Target, a helix-turn-helix domain-containing protein from Synechococcaceae: MVAGLSCLTPERVPSPGELLRTELERRGWSQSKLALLCGVSMTTVNRVISNRRGITPRLDAVLHRVLGSEPGYWLACNQRYRRSLGVRSAG

Starting binder: QHWIRFDGLSKEEVERIFYIMDEYYNYMAEREKDKPEPEPENPDKVKYDPKRGVMLINNPALAEFVKKHLKEWIKERNQ

A model of the two together, with the target as the first chain:
């Protein structure tokens, strides 16, 4: 049964910043435009995109409303990414 | 505090300003790479009224950066 080879777990988990950057590129949006639409600082958006800041529940809620994702999507992306960084050393 | 006002902006000019601001913040982030994460207390630095084509910037360094680069962009686009 080799049909399931594609079900192997991905080796690398994308950061929330990478996913957000991809979404902005798809929409043709600058980070500053996202910040304005979300009502958050440009510094906050820049730091998330560059992986210098994580996603809080509050930020997830704003991104959900502006980008149309499911509630909790960005928070889950953040949690998966943080786990992928060798959570043992963060513990 | 002193808001710097940009009036009569076309749709294309507004979109260009957003990209100019991205360049500014990328530059600032690289300069501050080795510093601790700053406080999240960032007052409103930009306001935008799409109906009037008006943008207000309350960060003098950002406003000067925008003014310079927007002017250069307009010159090269038109000439």
């Amino acid at each position: 049964m080799v049909a399931g080879l594609s079900c192997l777990t991905p080796e690398r988990v994308p950061s929330p910043g990478e996913l957000l950057r991809t979404e902005l590129e798809r929409r043709g949006w600058s980070q500053s435009k996202l910040a304005l639409l979300c009502g958050v600082s440009m510094t906050t958006v820049n730091r998330v995109i560059s992986n210098r800041r994580g996603i809080t529940p509050r930020l997830d809620a704003v991104l959900h409303r502006v980008l149309g994702s499911e509630p909790g999507y960005w928070l889950a992306c953040n949690q998966r990414y943080r786990r992928s960084l060798g959570v043992r050393s963060a513990g | 505090q002193h808001w710097i006002r940009f009036d009569g902006l076309s749709k294309e000019e507004v979109e260009r300003i957003f990209y100019i601001m991205d360049e500014y913040y990328n530059y600032m982030a690289e300069r501050e790479k080795d510093k601790p994460e700053p406080e999240p207390e960032n007052p409103d630095k930009v306001k935008y009224d799409p109906k009037r084509g008006v943008m207000l910037i309350n960060n003098p360094a950002l406003a000067e950066f925008v003014k310079k680069h927007l002017k250069e962009w307009i010159k090269e686009r038109n000439q």

The site on the target comprised Gln31, Ser32, Lys33, Leu36, Met42, Thr43, Thr44, Asn46 and Arg47 in helices, and Gly28, Trp29, Ser30, Gly39, Val40, Ser41, Arg52 and Arg53 in loops. All structures and binding effects described here were computed, and none was measured. Each variant was compared with the best design up to that point, called the parent sequence. The starting binder could not be placed reliably on the target.

The first variant changed the binder's loop residue Glu37 to Trp and its second-strand residue Val46 to Asn, and was predicted to bind worse. It traded a charge for a bulky ring and a hydrophobic side chain for a polar one. Neither design had a dependable pose, so contacts offered no explanation.

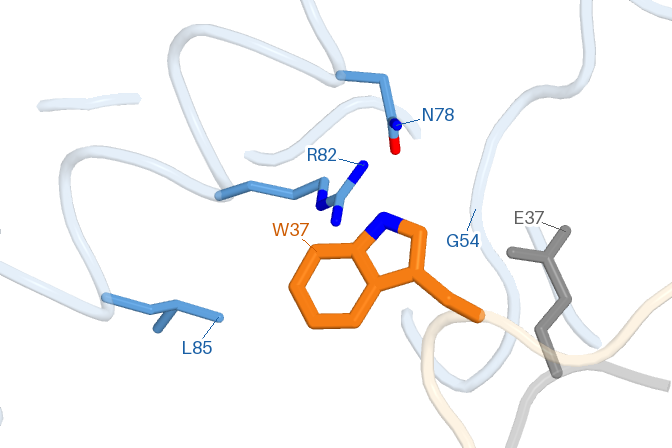
Glu37 to Trp near target Gly54, Asn78, Arg82 and Leu85, with the old binder laid onto the new pose; old side chains are gray, new ones orange and target residues blue. Dashes in these pictures mark polar contacts in a single prediction; a bond that most other predictions lack is treated as absent in the text.

Swapping Glu15 to Leu in the binder's first helix and Tyr48 to Met in its second strand gave weaker predicted binding. An acid and an aromatic ring were lost together, but with the placement still uncertain, neither could be blamed.

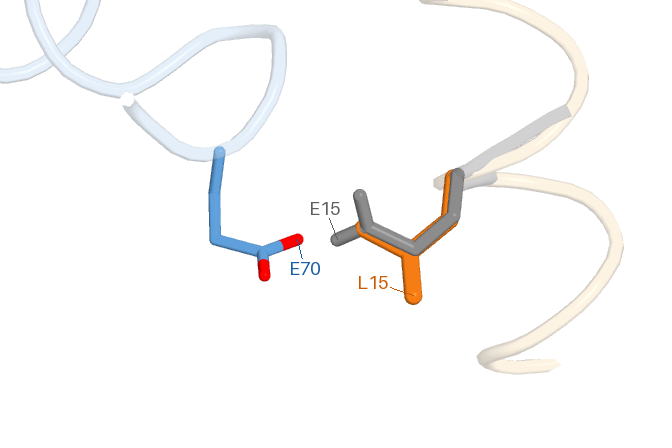
Glu15 to Leu near target Glu70, with the old binder laid onto the new pose.

With Asn42 to Gln in the binder's loop and Val46 to Leu, predicted binding was about the same. Gln42 grazed target Ser41, while Leu46 rested against target Leu36 and Met42. Although leucine suited these hydrophobic neighbours chemically, the pair brought no advantage and was not kept.

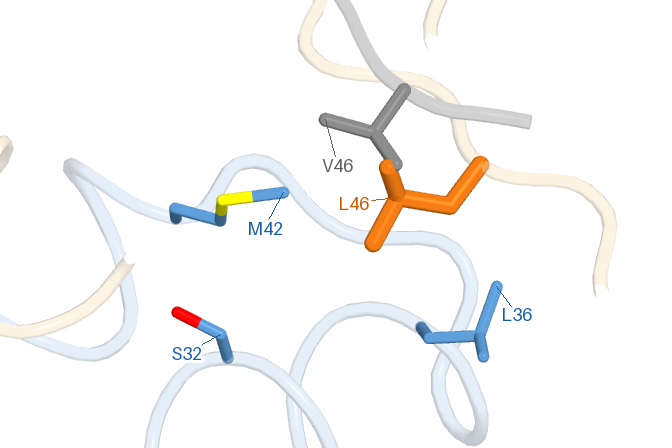
Val46 to Leu beside target Ser32, Leu36 and Met42.

A variant combining Phe18 to Arg in the first helix with Asn42 to Thr was predicted to bind more weakly. Putting a flexible cation in place of a hydrophobic ring may have been costly, but there was no trustworthy pose in which to check this.

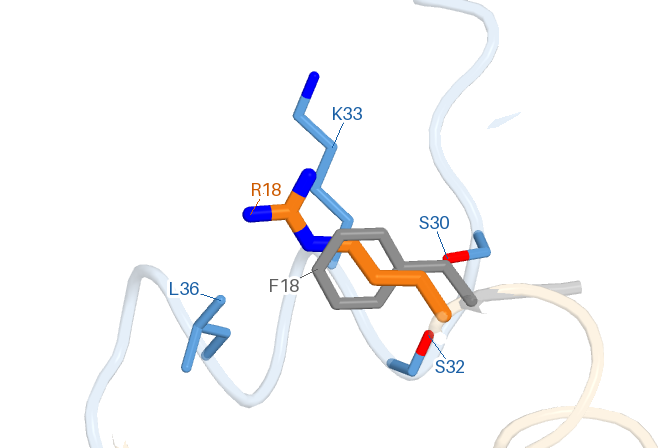
Phe18 to Arg with target Ser30, Ser32, Lys33 and Leu36.

Predicted binding was also worse for Asp22 to Glu, in the first helix, paired with Asn42 to Leu. One swap lengthened an acid and the other made a loop position hydrophobic. The binder's position remained unresolved, as did the cause.

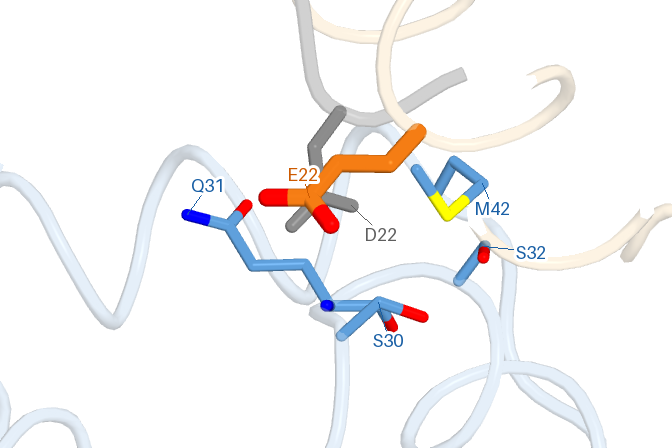
Asp22 to Glu with target Ser30, Gln31, Ser32 and Met42.

Asp22 to Glu together with Glu37 to Asp was predicted to bind worse, again without a settled pose. Both swaps preserved charge, which suggested that side-chain length or backbone preference mattered at one position or both.

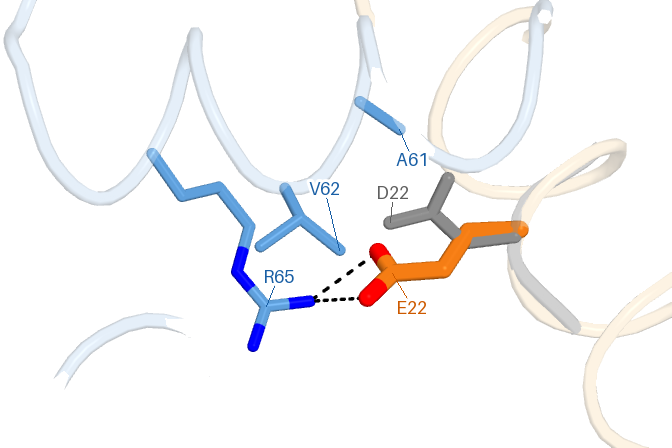
Asp22 to Glu near target Ala61, Val62 and Arg65, with the old binder laid onto the new pose.

The single swap Asn42 to Glu was predicted to bind better, and this variant became the parent sequence. The binder now adopted a definable pose, yet Glu42 itself held no consistent contact with the target. Its negative charge may have complemented the site's basic residues from a distance, or it may have influenced the loop's shape.

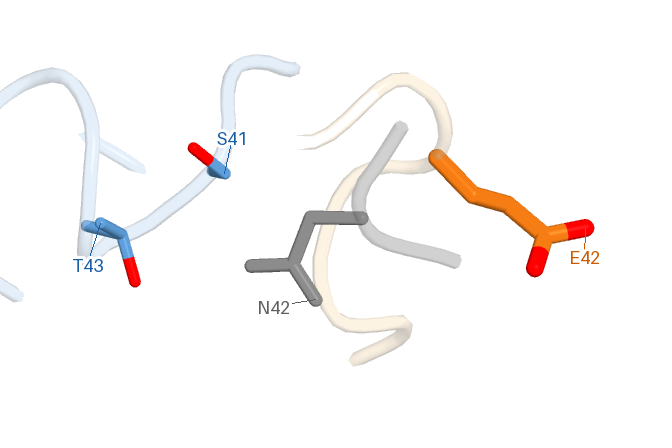
Asn42 to Glu near target Ser41 and Thr43.

Changing Pro43 to Phe in the loop and Val46 to Met gave a variant predicted to bind more weakly. In the parent sequence, Pro43 brushed target Val40 and Ser41, and Val46 lay against target Met42. The variant could no longer be placed with confidence. Losing proline's rigidity or crowding the surface with larger side chains could each have contributed.

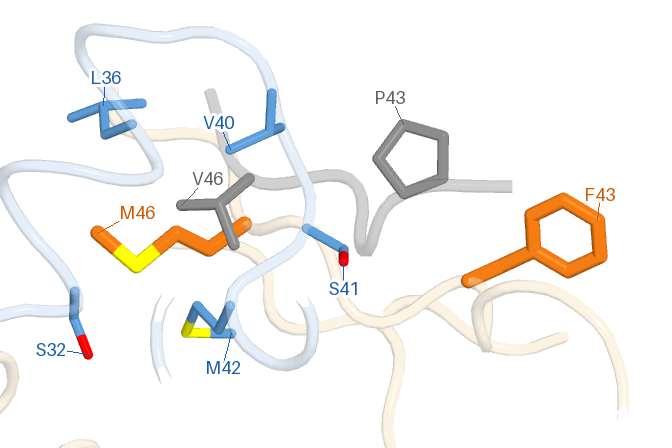
Val46 to Met and Pro43 to Phe with target Ser32, Leu36, Val40, Ser41 and Met42.

Phe18 to Gln, combined with Lys33 to Asp in the binder's loop, was predicted to bind far worse. Phe18 had covered target Ser32, Lys33 and Leu36, while the binder's own Lys33 had leaned on target Arg52. No reliable pose survived. Glutamine probably replaced the ring's broad nonpolar face poorly, although the charge reversal could also have been responsible.

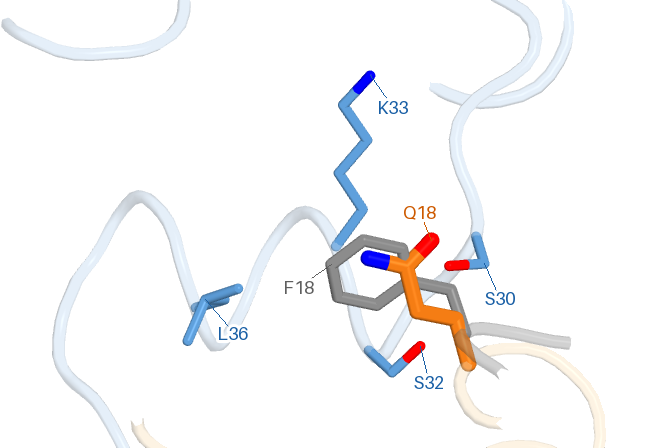
Phe18 to Gln with target Ser30, Ser32, Lys33 and Leu36.

The binder's Lys33 to Glu and Asp44 to His, both loop swaps, made predicted binding much weaker. The original residues had touched target Arg52 and Met42, respectively, and the variant's placement was uncertain. An acid might have seemed a natural partner for Arg52, but both variants with one at position 33 fared badly, each alongside another swap.

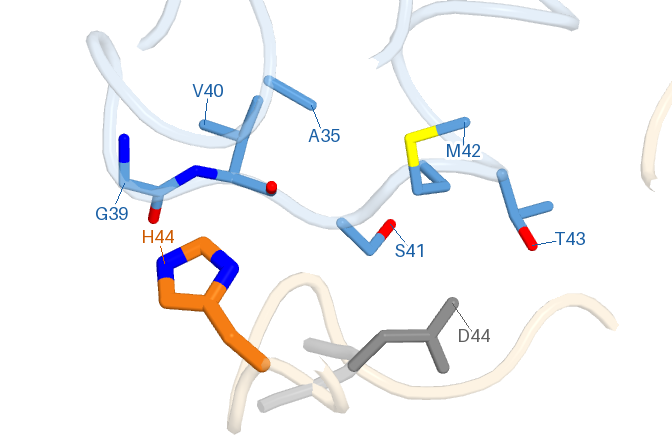
Asp44 to His with target Ala35, Gly39, Val40, Ser41, Met42 and Thr43.

A variant carrying the loop swaps Lys35 to Asn and Glu37 to Asp was predicted to bind far more tightly, and both were carried forward. Position 35 made no lasting target contact before or after, and position 37 kept its backbone hydrogen bond to target Arg47. These contacts did not account for the gain; removing a positive charge or favouring the bound loop shape might have. Glu37 to Asp had earlier appeared in a variant with weaker predicted binding, so its effect here could not be separated from its partner or background.

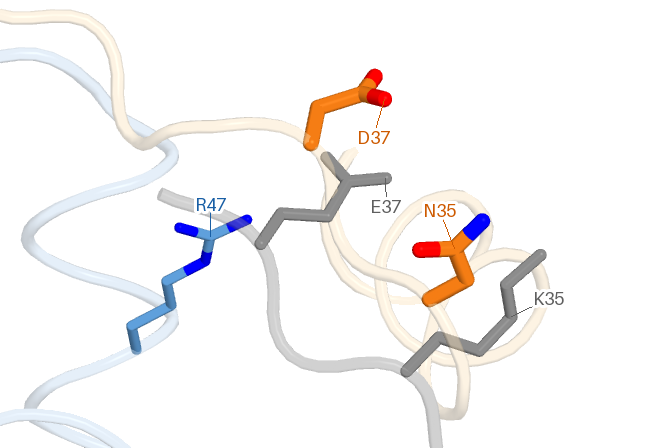
Glu37 to Asp and Lys35 to Asn with target Arg47.

With Glu15 to Arg and Val46 to Lys, the binder was predicted to bind far more weakly. Glu15 had formed a salt bridge with target Lys33, and Val46 had nestled against target Leu36 and Met42. The variant lost its defined pose, plausibly because one swap set like charges together and the other put a charge on a hydrophobic patch.

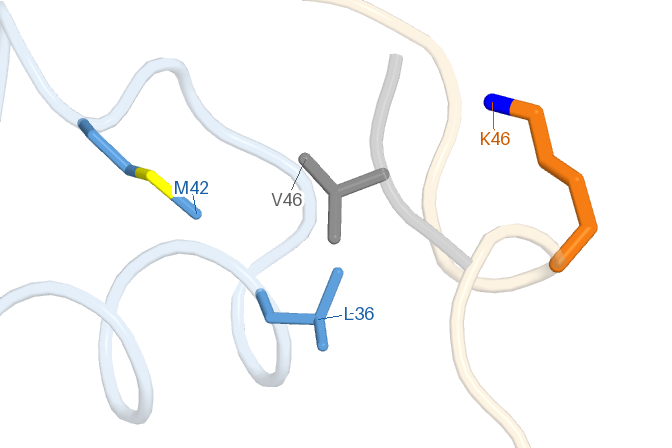
Val46 to Lys with target Leu36 and Met42, the variant laid onto the earlier design's pose.

Tyr25 to Phe in the first helix and His69 to Arg in the second were together predicted to bind better, giving a new parent sequence. Phe25 lay against target Met42 just as tyrosine had, while neither residue at position 69 engaged the target consistently. Dropping the hydroxyl may have suited the nonpolar methionine, but neither swap was tested alone.

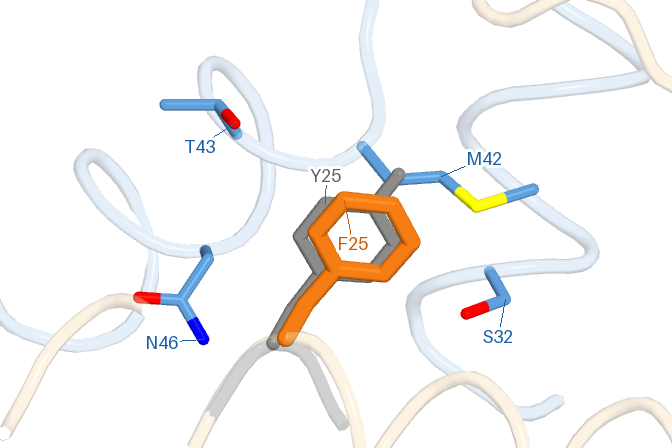
Tyr25 to Phe with target Ser32, Met42, Thr43 and Asn46.

Asp44 to Glu, on its own, was predicted to bind far worse. Asp44 had sat against target Met42 and hydrogen-bonded to its backbone, whereas Glu44 found no stable contact. Since the charge was unchanged, the extra methylene probably carried the carboxylate out of position. A need for this short acid would also fit the earlier result with histidine.

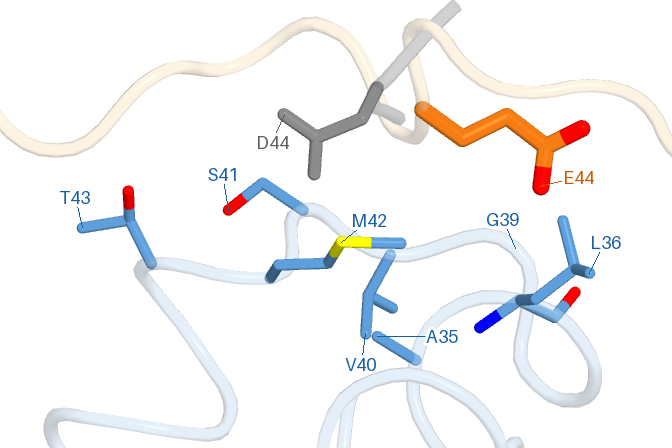
Asp44 to Glu with target Ala35, Leu36, Gly39, Val40, Ser41, Met42 and Thr43.

Much weaker binding was predicted for Asp22 to Phe combined with Asp44 to His, and the pose became unreliable. Asp22 had fitted against target Ser30 and Gln31, hydrogen-bonding to the backbone of Gln31 and Ser32 and to the Ser32 side chain. Its own backbone had also bonded to Ser32. Phenylalanine could not reproduce the carboxylate's bonds, and even glutamate had appeared only in poorer variants. However, the accompanying loss of Asp44 could alone have explained the result.

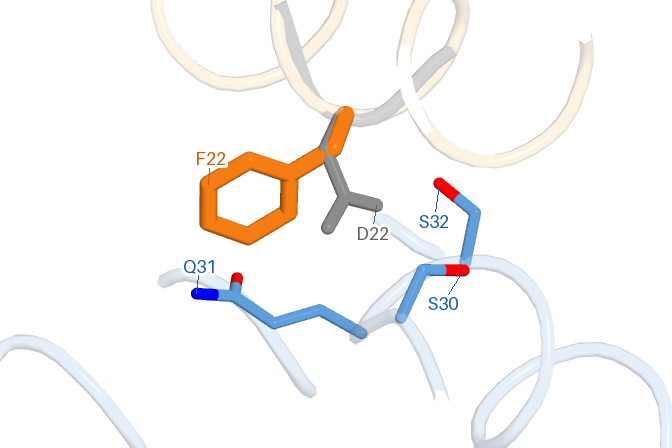
Asp22 to Phe with target Ser30, Gln31 and Ser32, the variant laid onto the earlier design's pose.

Swapping the loop residue Glu39 to Trp gave a variant predicted to bind far more weakly. Glu39 had lain against target Thr44 and Arg53, forming a hydrogen bond with the former and a salt bridge with the latter. Trp39 only skimmed target Arg53 and Thr56. Elsewhere, the binder's Tyr19 lost its bond to the target Gly28 backbone, Asp37 lost its backbone bond to target Arg47, and Pro40 left target Ser41. A new backbone bond from binder Ala29 to target Arg52 did not compensate. The acid therefore appeared to help hold the wider interface in register.

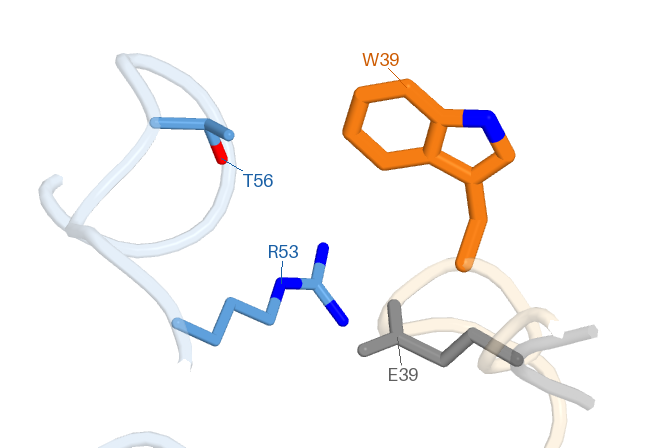
Glu39 to Trp with target Arg53 and Thr56, the old binder laid onto the new pose.

The best design carried Tyr25 to Phe, Lys35 to Asn, Glu37 to Asp, Asn42 to Glu and His69 to Arg. It had a confidently modelled interface and was predicted to bind far better than the starting binder.

Final binder: QHWIRFDGLSKEEVERIFYIMDEYFNYMAEREKDNPDPEPEEPDKVKYDPKRGVMLINNPALAEFVKKRLKEWIKERNQ

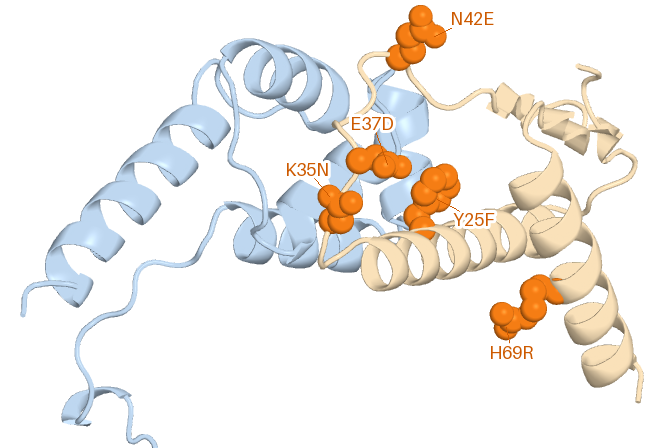
The whole final complex, with the target pale blue, the binder pale orange and side chains that differ from the start as orange spheres.

Overall, the predictions favored a binder that covered the target's hydrophobic Leu36 and Met42 and placed acids precisely around them. Binder Phe18, Val46 and Tyr48 covered Leu36, while Met21, Phe25 and Val46 covered Met42. The clearest requirements, each supported by a single swap, were a short acid at binder position 44 for the target Met42 backbone and glutamate at position 39 for target Thr44 and Arg53. Paired swaps also supported keeping Asp22 against target Ser30 to Ser32 and Glu15 opposite target Lys33. Hydrogen bonds from binder Tyr19, Asn26 and Asp37 to target Gly28, Asn46 and Arg47, respectively, and packing by Pro40 and Pro43 completed the interface.

The predictions disfavored lengthening Asp44 or replacing Glu39 with a bulky ring. Less directly, they argued against polar or charged residues at binder positions 18 and 46, a positive charge at 15, an acid at 33 and replacement of Asp22. The favored swaps left the main contact side chains largely intact, and included a more acidic binder loop with Asn35, Asp37 and Glu42.